Reading a Nanobody Interface, One Substitution at a Time

Target, a PD(D/E)XK endonuclease domain-containing protein from Actinomycetota: MKLPPPSESSHPVDVGLRTEAHITGELVRRGYTVLLPFGVNQRYDLVLDDGGRFVRVQCKTGRLRHGVVLFSGISVRCNTREILTRGYEGEVELFLISCPDNDRIYAVPIEEVTGGCGSLRVAPTRNGQRRRVRWARDYELPG
Starting binder, a nanobody: EVQLVESGGGLVQAGGSLRLSCVASGIDIEDDILAWYRQPPGNERDWVATIYDDWTIYADSVKGRFTVSRDNAKNTLYLQMNSLEPEDTATYYCWDKDYDIWGQGTLVTVSS

Modelled complex:
């Protein structure tokens, strides 16, 4: 028996599900203990237990565009009342970003994400500006 | 000297449209991450939209009504604001994330 062809949905919920599944699987493969919230409407997707602390994580899909990995720093998971552009301060400590375009996962502390999005540079700027550059290689998962 | 100068603000009735401009000097904005923020009277500065190259992201409150764009030849960032609501009343600022610099702002007032 053959599996049917996979769905090609690009709906945000389906993309988000794939991102969470990919990150969760990679964390477990690397030996992290992952705790998943039970229920809905949580501001974080998972919790990392590193043996000494619990870290609340929001998973994000990053896209590589002209030398920069970009991801949203705003919530797209809301009940029907709360689809507002709220930050994650006090509710999440860490973004884990899966970038399908280069097959990398990045870990970015929430306090480093401003302007509604996170940005990690892979290639030098064309105009030579280097101020406040966050290089993607510095944020890859350990190992 | 790097400067950002906003223009295009004014008084408009609800349901109306305005186009804001932010002209940059002293740098070439082509490779920069640029954003619009707004500060409603008596409130904190809120993020509105961000653009890098042709990639854009919007705050939920403006999505579908506002469009951020850029013209690299004119070294200018734009914000097209349609279907304006009184809650959109604010001073609008442009921000260059790579330089961490702000313009002086342009006031938009939306009347009922």
């Amino acid at each position: 028996m053959k599996l049917p062809p996979p769905s090609e949905s690009s709906h945000p919920v389906d993309v988000g599900l794939r991102t969470e599944a990919h990150i969760t699987g990679e964390l477990v493969r690397r030996g992290y203990t992952v705790l998943l919230p039970f229920g809905v409407n949580q501001r974080y997707d998972l919790v990392l237990d590193d043996g000494g602390r619990f870290v609340r994580v929001q998973c994000k899909t990053g896209r590589l565009r002209h030398g920069v990995v970009l991801f949203s720093g705003i919530s797209v998971r809301c009940n029907t009342r709360e689809i507002l552009t709220r930050g994650y301060e006090g509710e999440v400590e860490l973004f884990l970003i899966s970038c399908p375009d280069n097959d990398r996962i990045y870990a970015v502390p929430i306090e480093e994400v401003t302007g509604g999005c996170g940005s990690l540079r892979v290639a030098p700027t064309r105009n030579g500006q280097r101020r406040r550059v966050r290089w993607a290689r510095d944020y890859e998962l350990p190992g | 000297e790097v400067q950002l100068v906003e223009s295009g603000g004014g008084l408009v009735q609800a349901g109306g449209s305005l186009r804001l401009s932010c002209v940059a000097s002293g740098i070439d904005i082509e490779d920069d991450i640029l954003a619009w923020y707004r500060q409603p009277p008596g409130n904190e500065r809120d993020w509105v939209a961000t653009i890098y190259d042709d990639w854009t992201i919007y705050a939920d409150s403006v999505k579908g009504r506002f469009t951020v764009s850029r013209d690299n030849a004119k070294n200018t960032l734009y914000l097209q604001m349609n279907s304006l609501e009184p809650e959109d009343t604010a001073t609008y600022y442009c921000w260059d994330k790579d330089y961490d610099i702000w313009g002086q702002g342009t006031l938009v007032t939306v009347s009922s």

Every structure here, and every gain, loss or tie, is a computer estimate, not a laboratory measurement. Residues are numbered sequentially along each chain shown.

The site on the target combines strands and loops. Its strands offer arginines (R65, R121) and less polar side chains (V68, L70, C117). Its loops add H66, I74, the stretch T114 to G116, and the stretch R126 to Q129. The binder meets this surface with all three CDRs and two framework residues, Y37 and W47. Each trial below changes the best design so far, which at first is the starting binder.

1. What does Y52→D do? Y52, in CDR2, packs against the target's H66, V68 and L70, and its side chain hydrogen-bonds to the backbone of H66.
Prediction: the effect is strongly negative, and the best design so far stays. The model finds no reliable placement for D52. A likely reason is that the small, charged D cannot replace an aromatic ring over V68 and L70.

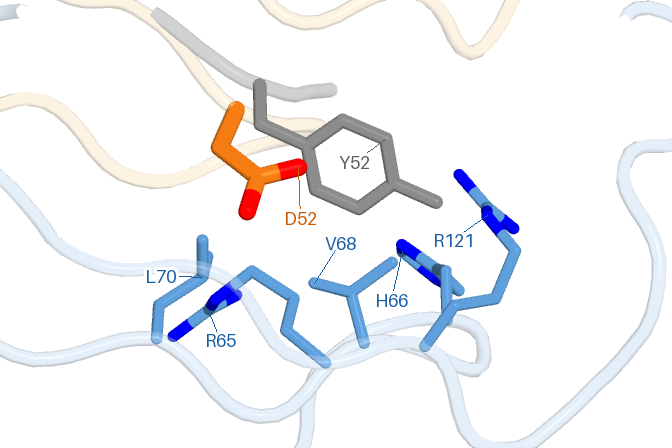
Y52→D laid onto the earlier design's pose, with target residues R65, H66, V68, L70 and R121; old side chain gray, new one orange, target residues blue. Throughout, dashed lines are the polar contacts of just the one model drawn; the discussion ignores those that don't recur across predictions.

2. What follows from D53→K + K97→E + D100→E? D53 (CDR2) packs on the target's H66 and hydrogen-bonds to it. K97 (CDR3) hydrogen-bonds to the backbone of T114 and C117, and D100 (CDR3) forms a salt bridge with R132.
Prediction: the variant is expected to bind far more weakly, so it is set aside. No trustworthy pose emerges. Two of the three substitutions reverse a charge, which may disrupt the contacts, but the trial cannot say which one matters most.

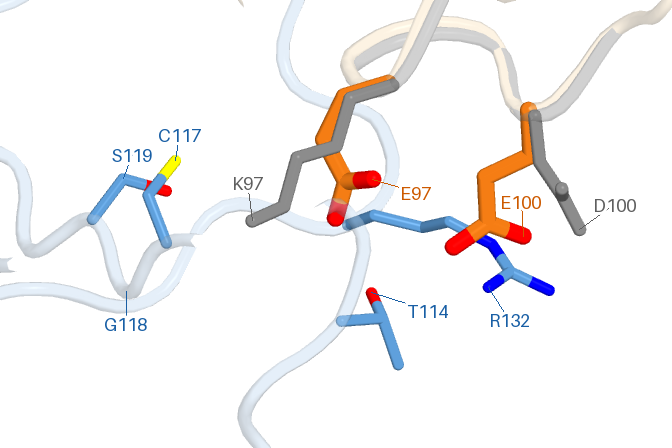
K97→E and D100→E laid onto the earlier design's pose, near target residues T114, C117, G118, S119 and R132.

3. Does one extra carbon matter in D28→E? D28, in CDR1, touches the target through its own backbone, which hydrogen-bonds to N127.
Prediction: the effect is neutral, and the best design so far is kept. E28 makes the same backbone hydrogen bond. That fits a position where the side chain is not the part making the listed contact.

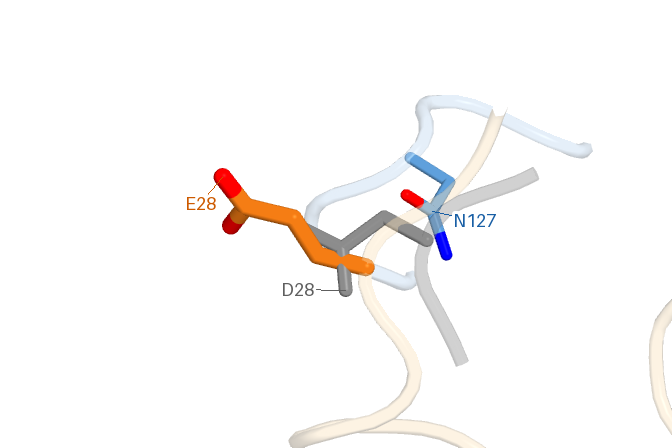
D28→E beside target residue N127.

4. How does the interface take D31→E + D54→Y? D31 (CDR1) has a salt bridge and a hydrogen bond with the target's R126, plus a backbone hydrogen bond to R121. D54 (CDR2) has a salt bridge with R65.
Prediction: binding is modelled as much weaker, and neither substitution is carried forward. The complex has no dependable pose. Y54 has no charge to pair with R65, which may contribute, though the two changes are not separated.

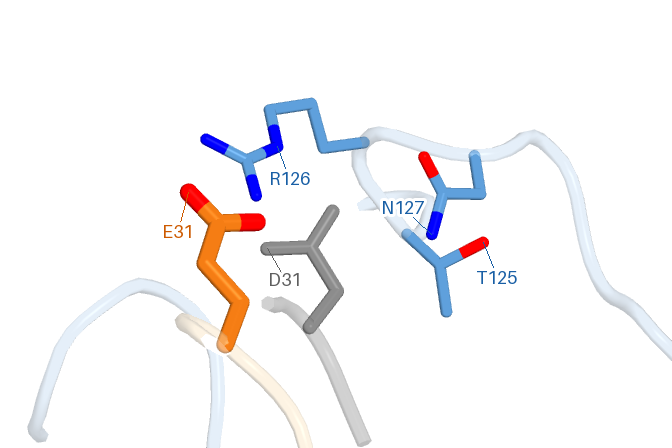
D31→E near target residues T125, R126 and N127.

5. Can a larger ring replace a branched chain in I57→Y + Y58→V? I57 (CDR2) packs on the target's S72 and I74, while neighboring Y58 only grazes I74.
Prediction: a large negative effect, leaving the best design so far unchanged. The arrangement is no longer reliably modelled. The bulkier Y57 may not fit where I57 sat, but Y58→V changes too, so the cause stays open.

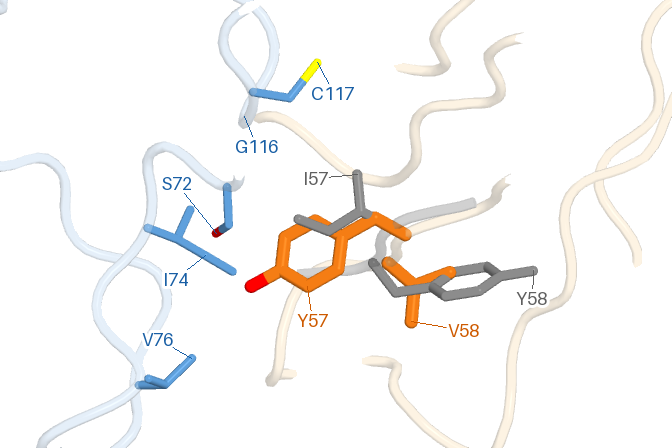
I57→Y and Y58→V laid onto the earlier design's pose, near target residues S72, I74, V76, G116 and C117.

6. What becomes of D54→S + W55→K + K97→E? D54 holds a salt bridge with the target's R65. Its neighbor W55 (CDR2) packs on R65, L70 and C117, and K97 hydrogen-bonds to the backbone of T114 and C117.
Prediction: this triple variant is expected to bind much more weakly and is dropped. None of the three new residues has a confident placement. Together they remove a charge, an aromatic surface and a positive side chain, and the loss cannot be divided among them.

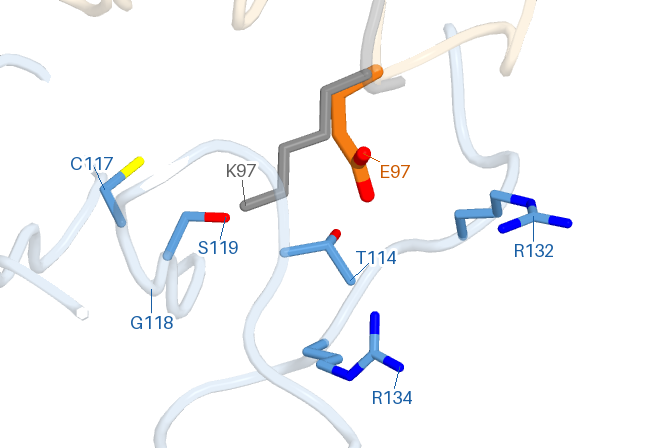
K97→E laid onto the earlier design's pose, near target residues T114, C117, G118, S119, R132 and R134.

7. Are two polar contacts dispensable in T50→A + D100→L? The side chain of T50 (CDR2) hydrogen-bonds to the backbone of the target's G115, and D100 pairs with R132.
Prediction: the effect is strongly negative, and the best design so far holds its place. The pose is too uncertain to read contacts from. A50 cannot make the side-chain hydrogen bond, a plausible factor, but D100→L is not ruled out.

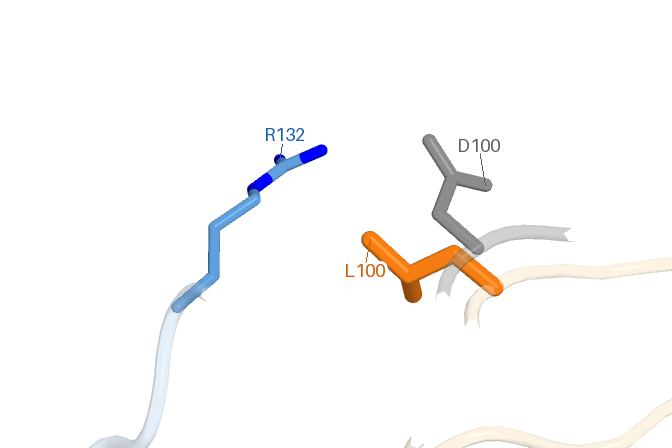
D100→L beside target residue R132.

8. Would a greasy, non-aromatic side chain serve in Y52→I + D100→E? Y52 packs on the target's H66, V68 and L70 and hydrogen-bonds to the backbone of H66; D100 has its salt bridge with R132.
Prediction: binding is computed to be far weaker, so both substitutions are discarded. Again the model offers no firm pose. I52 keeps some nonpolar surface but has neither ring nor hydroxyl, which may explain part of the loss.

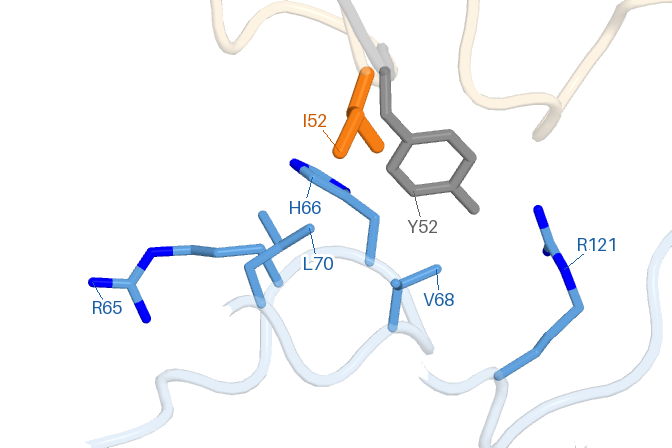
Y52→I near target residues R65, H66, V68, L70 and R121.

9. How much do three acidic residues matter in D32→N + D54→S + D98→Q? D32 (CDR1) hydrogen-bonds to the target's N127, D54 pairs with R65, and D98 (CDR3) sits lightly against Q129, R131 and R132.
Prediction: the variant is predicted to bind more weakly, and the best design so far remains. Its contacts cannot be assigned with confidence. Removing three negative charges from an arginine-rich site may be unfavorable, though no single change can be blamed.

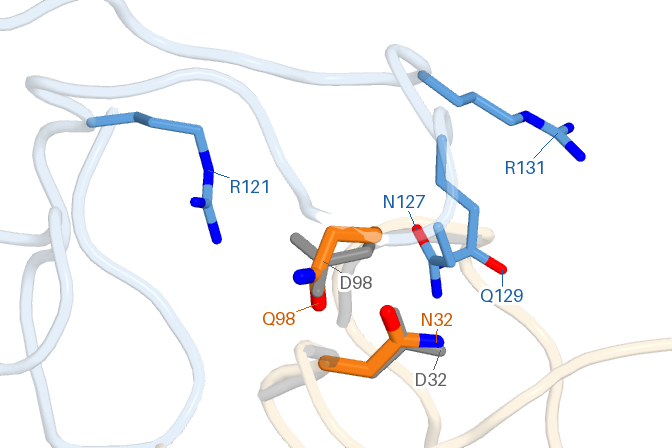
D32→N and D98→Q laid onto the earlier design's pose, near target residues R121, N127, Q129 and R131.

10. What if polar groups give way in D31→L + Y99→F? D31 has its salt bridge and hydrogen bonds around the target's R126 and R121. Y99 (CDR3) packs on Q129 and makes a backbone hydrogen bond to R131.
Prediction: the effect is positive, and both substitutions enter the best design so far. L31 packs on R126 and N127, and F99 packs on N127 and Q129. Nonpolar packing may make up for the lost polar contacts, but the gain belongs to the pair.

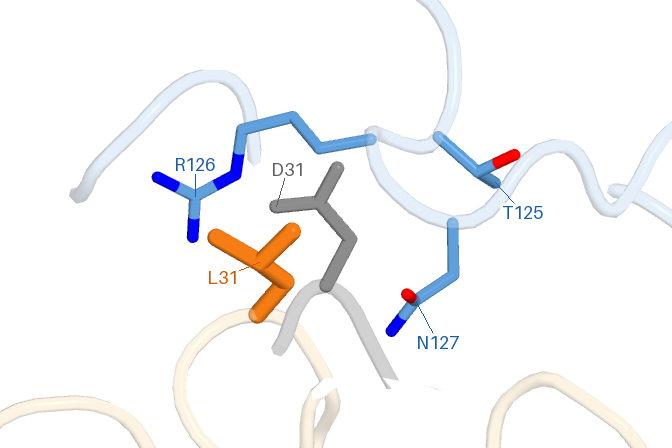
D31→L near target residues T125, R126 and N127.

11. Is a flexible side chain as good as a branched one in I57→M? I57 still packs on the target's S72 and I74.
Prediction: this single substitution is expected to weaken binding, and I57 stays. M57 touches S72 and G116 but no longer packs on I74. Losing that nonpolar partner may outweigh the new salt bridges that D28 and E30 form with R126.

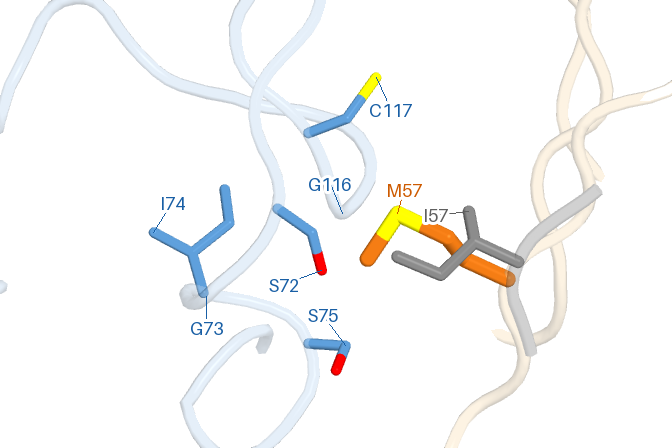
I57→M near target residues S72, G73, I74, S75, G116 and C117.

12. Can the binder spare two acids in E30→S + D54→L? E30 (CDR1) now has only slight contact with the target's R126, whereas D54 keeps its salt bridge with R65.
Prediction: a large loss, so neither change is kept. The model cannot place the complex confidently. L54 cannot pair with R65, which is one possible reason, although E30→S is not tested alone.

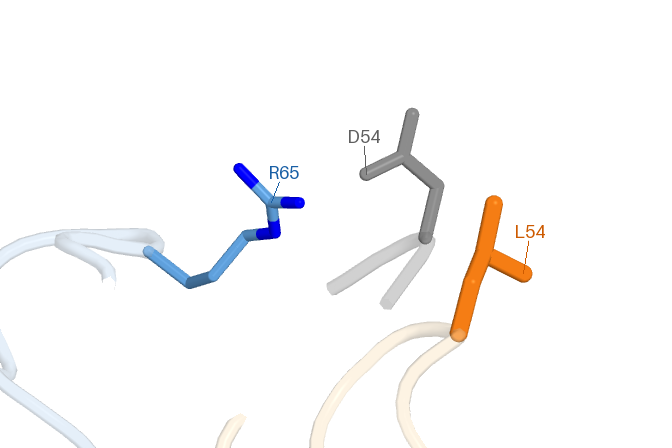
D54→L beside target residue R65.

13. Will a bigger aromatic do in Y52→W + K97→S? In the best design so far, Y52 packs on the target's R65, H66, V68 and L70 and hydrogen-bonds to R126 and the backbone of H66. K97 hydrogen-bonds to T114 and to the backbone of C117.
Prediction: binding is modelled as far weaker, and the pair is rejected. No secure pose is found. W52 keeps an aromatic surface, so aromaticity may not be enough at 52, but losing the positive charge at 97 could also be responsible.

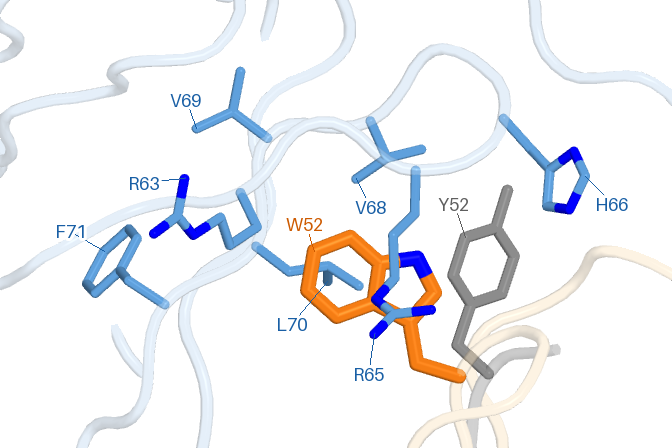
Y52→W laid onto the earlier design's pose, near target residues R63, R65, H66, V68, V69, L70 and F71.

14. What does an aromatic side chain bring in D28→Y? D28 still reaches the target's N127 through a backbone hydrogen bond.
Prediction: the variant is predicted to bind more tightly, and Y28 joins the best design so far. The backbone hydrogen bond remains, while D100 loses its salt bridge with R132. The listed contacts do not explain the gain.

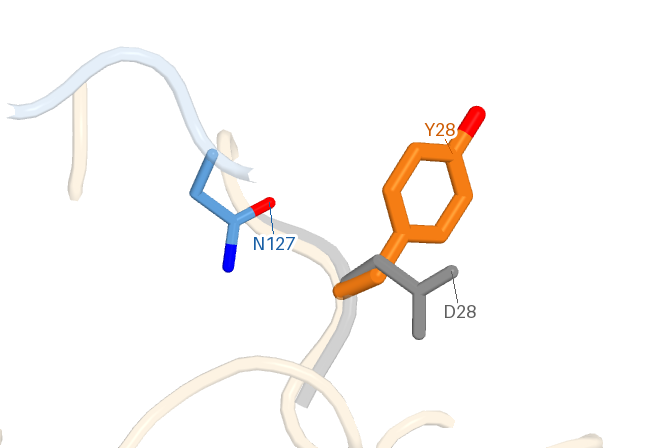
D28→Y beside target residue N127.

15. How does added positive charge fare in D32→N + Y52→R + D53→K? D32 packs on and hydrogen-bonds to the target's N127. Y52 covers R65, H66, V68 and L70, and D53 packs on and hydrogen-bonds to H66.
Prediction: the effect is strongly negative, and the best design so far is unchanged. The new residues have no credible placement. R52 and K53 put positive charge near the target's R65, so repulsion is a reasonable suspicion, not a demonstrated cause.

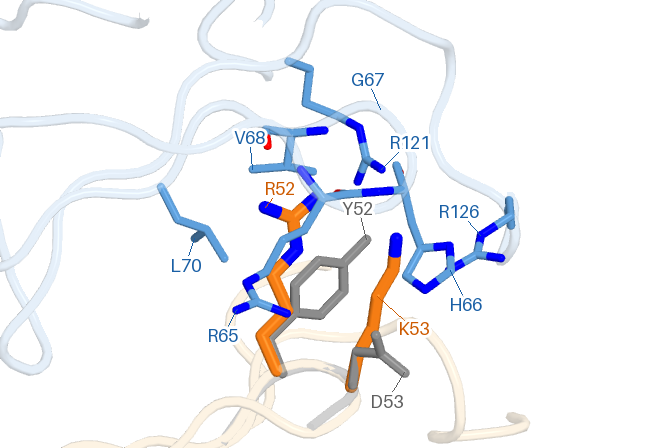
Y52→R and D53→K laid onto the earlier design's pose, near target residues R65, H66, G67, V68, L70, R121 and R126.

16. How small can two side chains become in T50→S + K97→G? T50 hydrogen-bonds to the backbone of the target's G115. K97 hydrogen-bonds to T114 and packs on C117.
Prediction: much weaker binding is expected, and both originals stay. The pose is again unreliable. S50 retains a hydroxyl, whereas G97 has no side chain to reach T114 or C117, so the second change is the likelier culprit, though this is unproven.

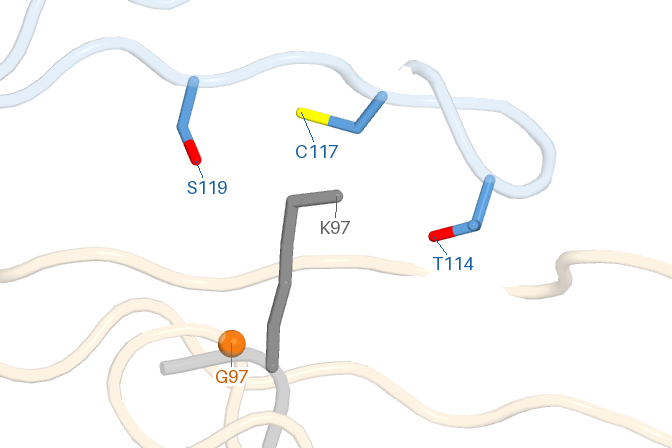
K97→G near target residues T114, C117 and S119.

17. What happens with Y28→R + L31→F + D100→G? Y28 makes a backbone hydrogen bond to the target's N127, L31 packs on R126 and N127, and D100 now barely meets R132.
Prediction: the effect is positive, and all three substitutions are carried forward. R28 keeps the backbone hydrogen bond, F31 packs on the same two residues as L31, and G100 has no steady contact. The larger, aromatic F31 may pack better, but the gain cannot be assigned to any one change.

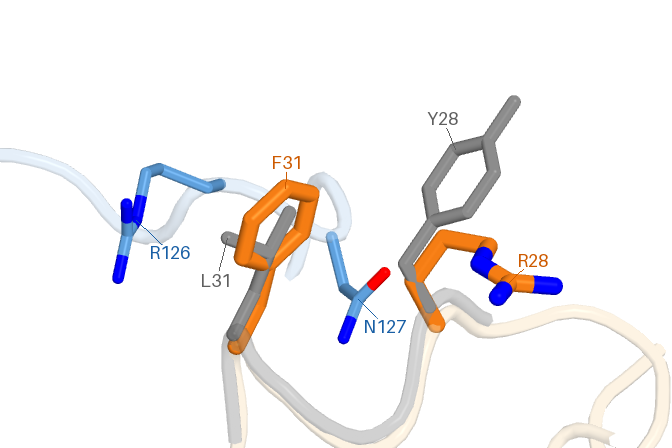
Y28→R and L31→F near target residues R126 and N127.

The variant from trial 17 is the overall best. It differs from the starting binder by D28→R + D31→F + Y99→F + D100→G, and is predicted to bind far more tightly than that start.

Final design: EVQLVESGGGLVQAGGSLRLSCVASGIRIEFDILAWYRQPPGNERDWVATIYDDWTIYADSVKGRFTVSRDNAKNTLYLQMNSLEPEDTATYYCWDKDFGIWGQGTLVTVSS

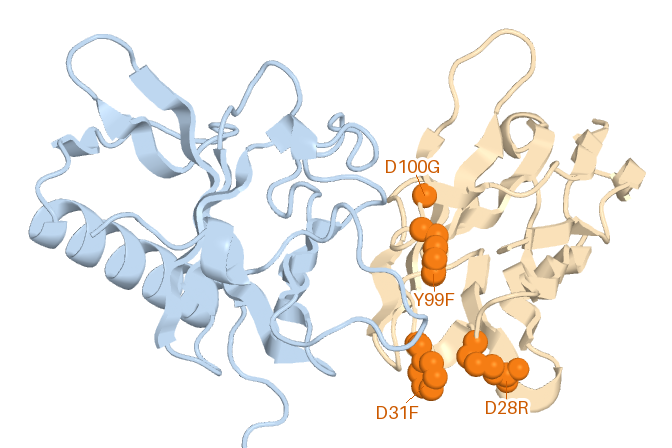
The whole final complex, with the target pale blue, the binder pale orange, and the side chains that differ from the start as orange spheres.

What does this target want from a binder? The predictions favor a CDR2 that stays largely as it began. Position 52 calls for Y, whose ring covers V68 and L70 while its side chain hydrogen-bonds to the backbone of H66; D, I, W and R all fare far worse, though only D is tested alone. Position 57 favors I, packed on S72 and I74, and even M alone is a step down. Around them, D53 meets H66, D54 pairs with R65, W55 packs on R65, L70 and C117, and T50 hydrogen-bonds to the backbone of G115. Replacing any of these accompanies a loss, but always alongside other changes, so their separate weights are unknown.

In CDR3, K97 suits the T114 and C117 region. E, S and G there all accompany large losses, again never alone. F99 is favored as part of a pair, packing on N127 and Q129. Position 100 seems less demanding: its salt bridge with R132 disappears in one improved design, and G is accepted in another.

In CDR1, the predictions favor a nonpolar side chain at 31, L and then F, against R126 and N127, even though the original D31 had a salt bridge there. Position 28 tolerates E and does well with Y or R, for reasons the contacts do not reveal. D32 is best left alone, since N appears only in weaker combinations.

The main things to avoid are placing positive charge at 52 or 53, giving up the acid at 54, and removing or reversing the charge at 97. A salt bridge is not automatically worth keeping: on this surface, the predictions favor retaining the one at 54 while trading away those at 31 and 100.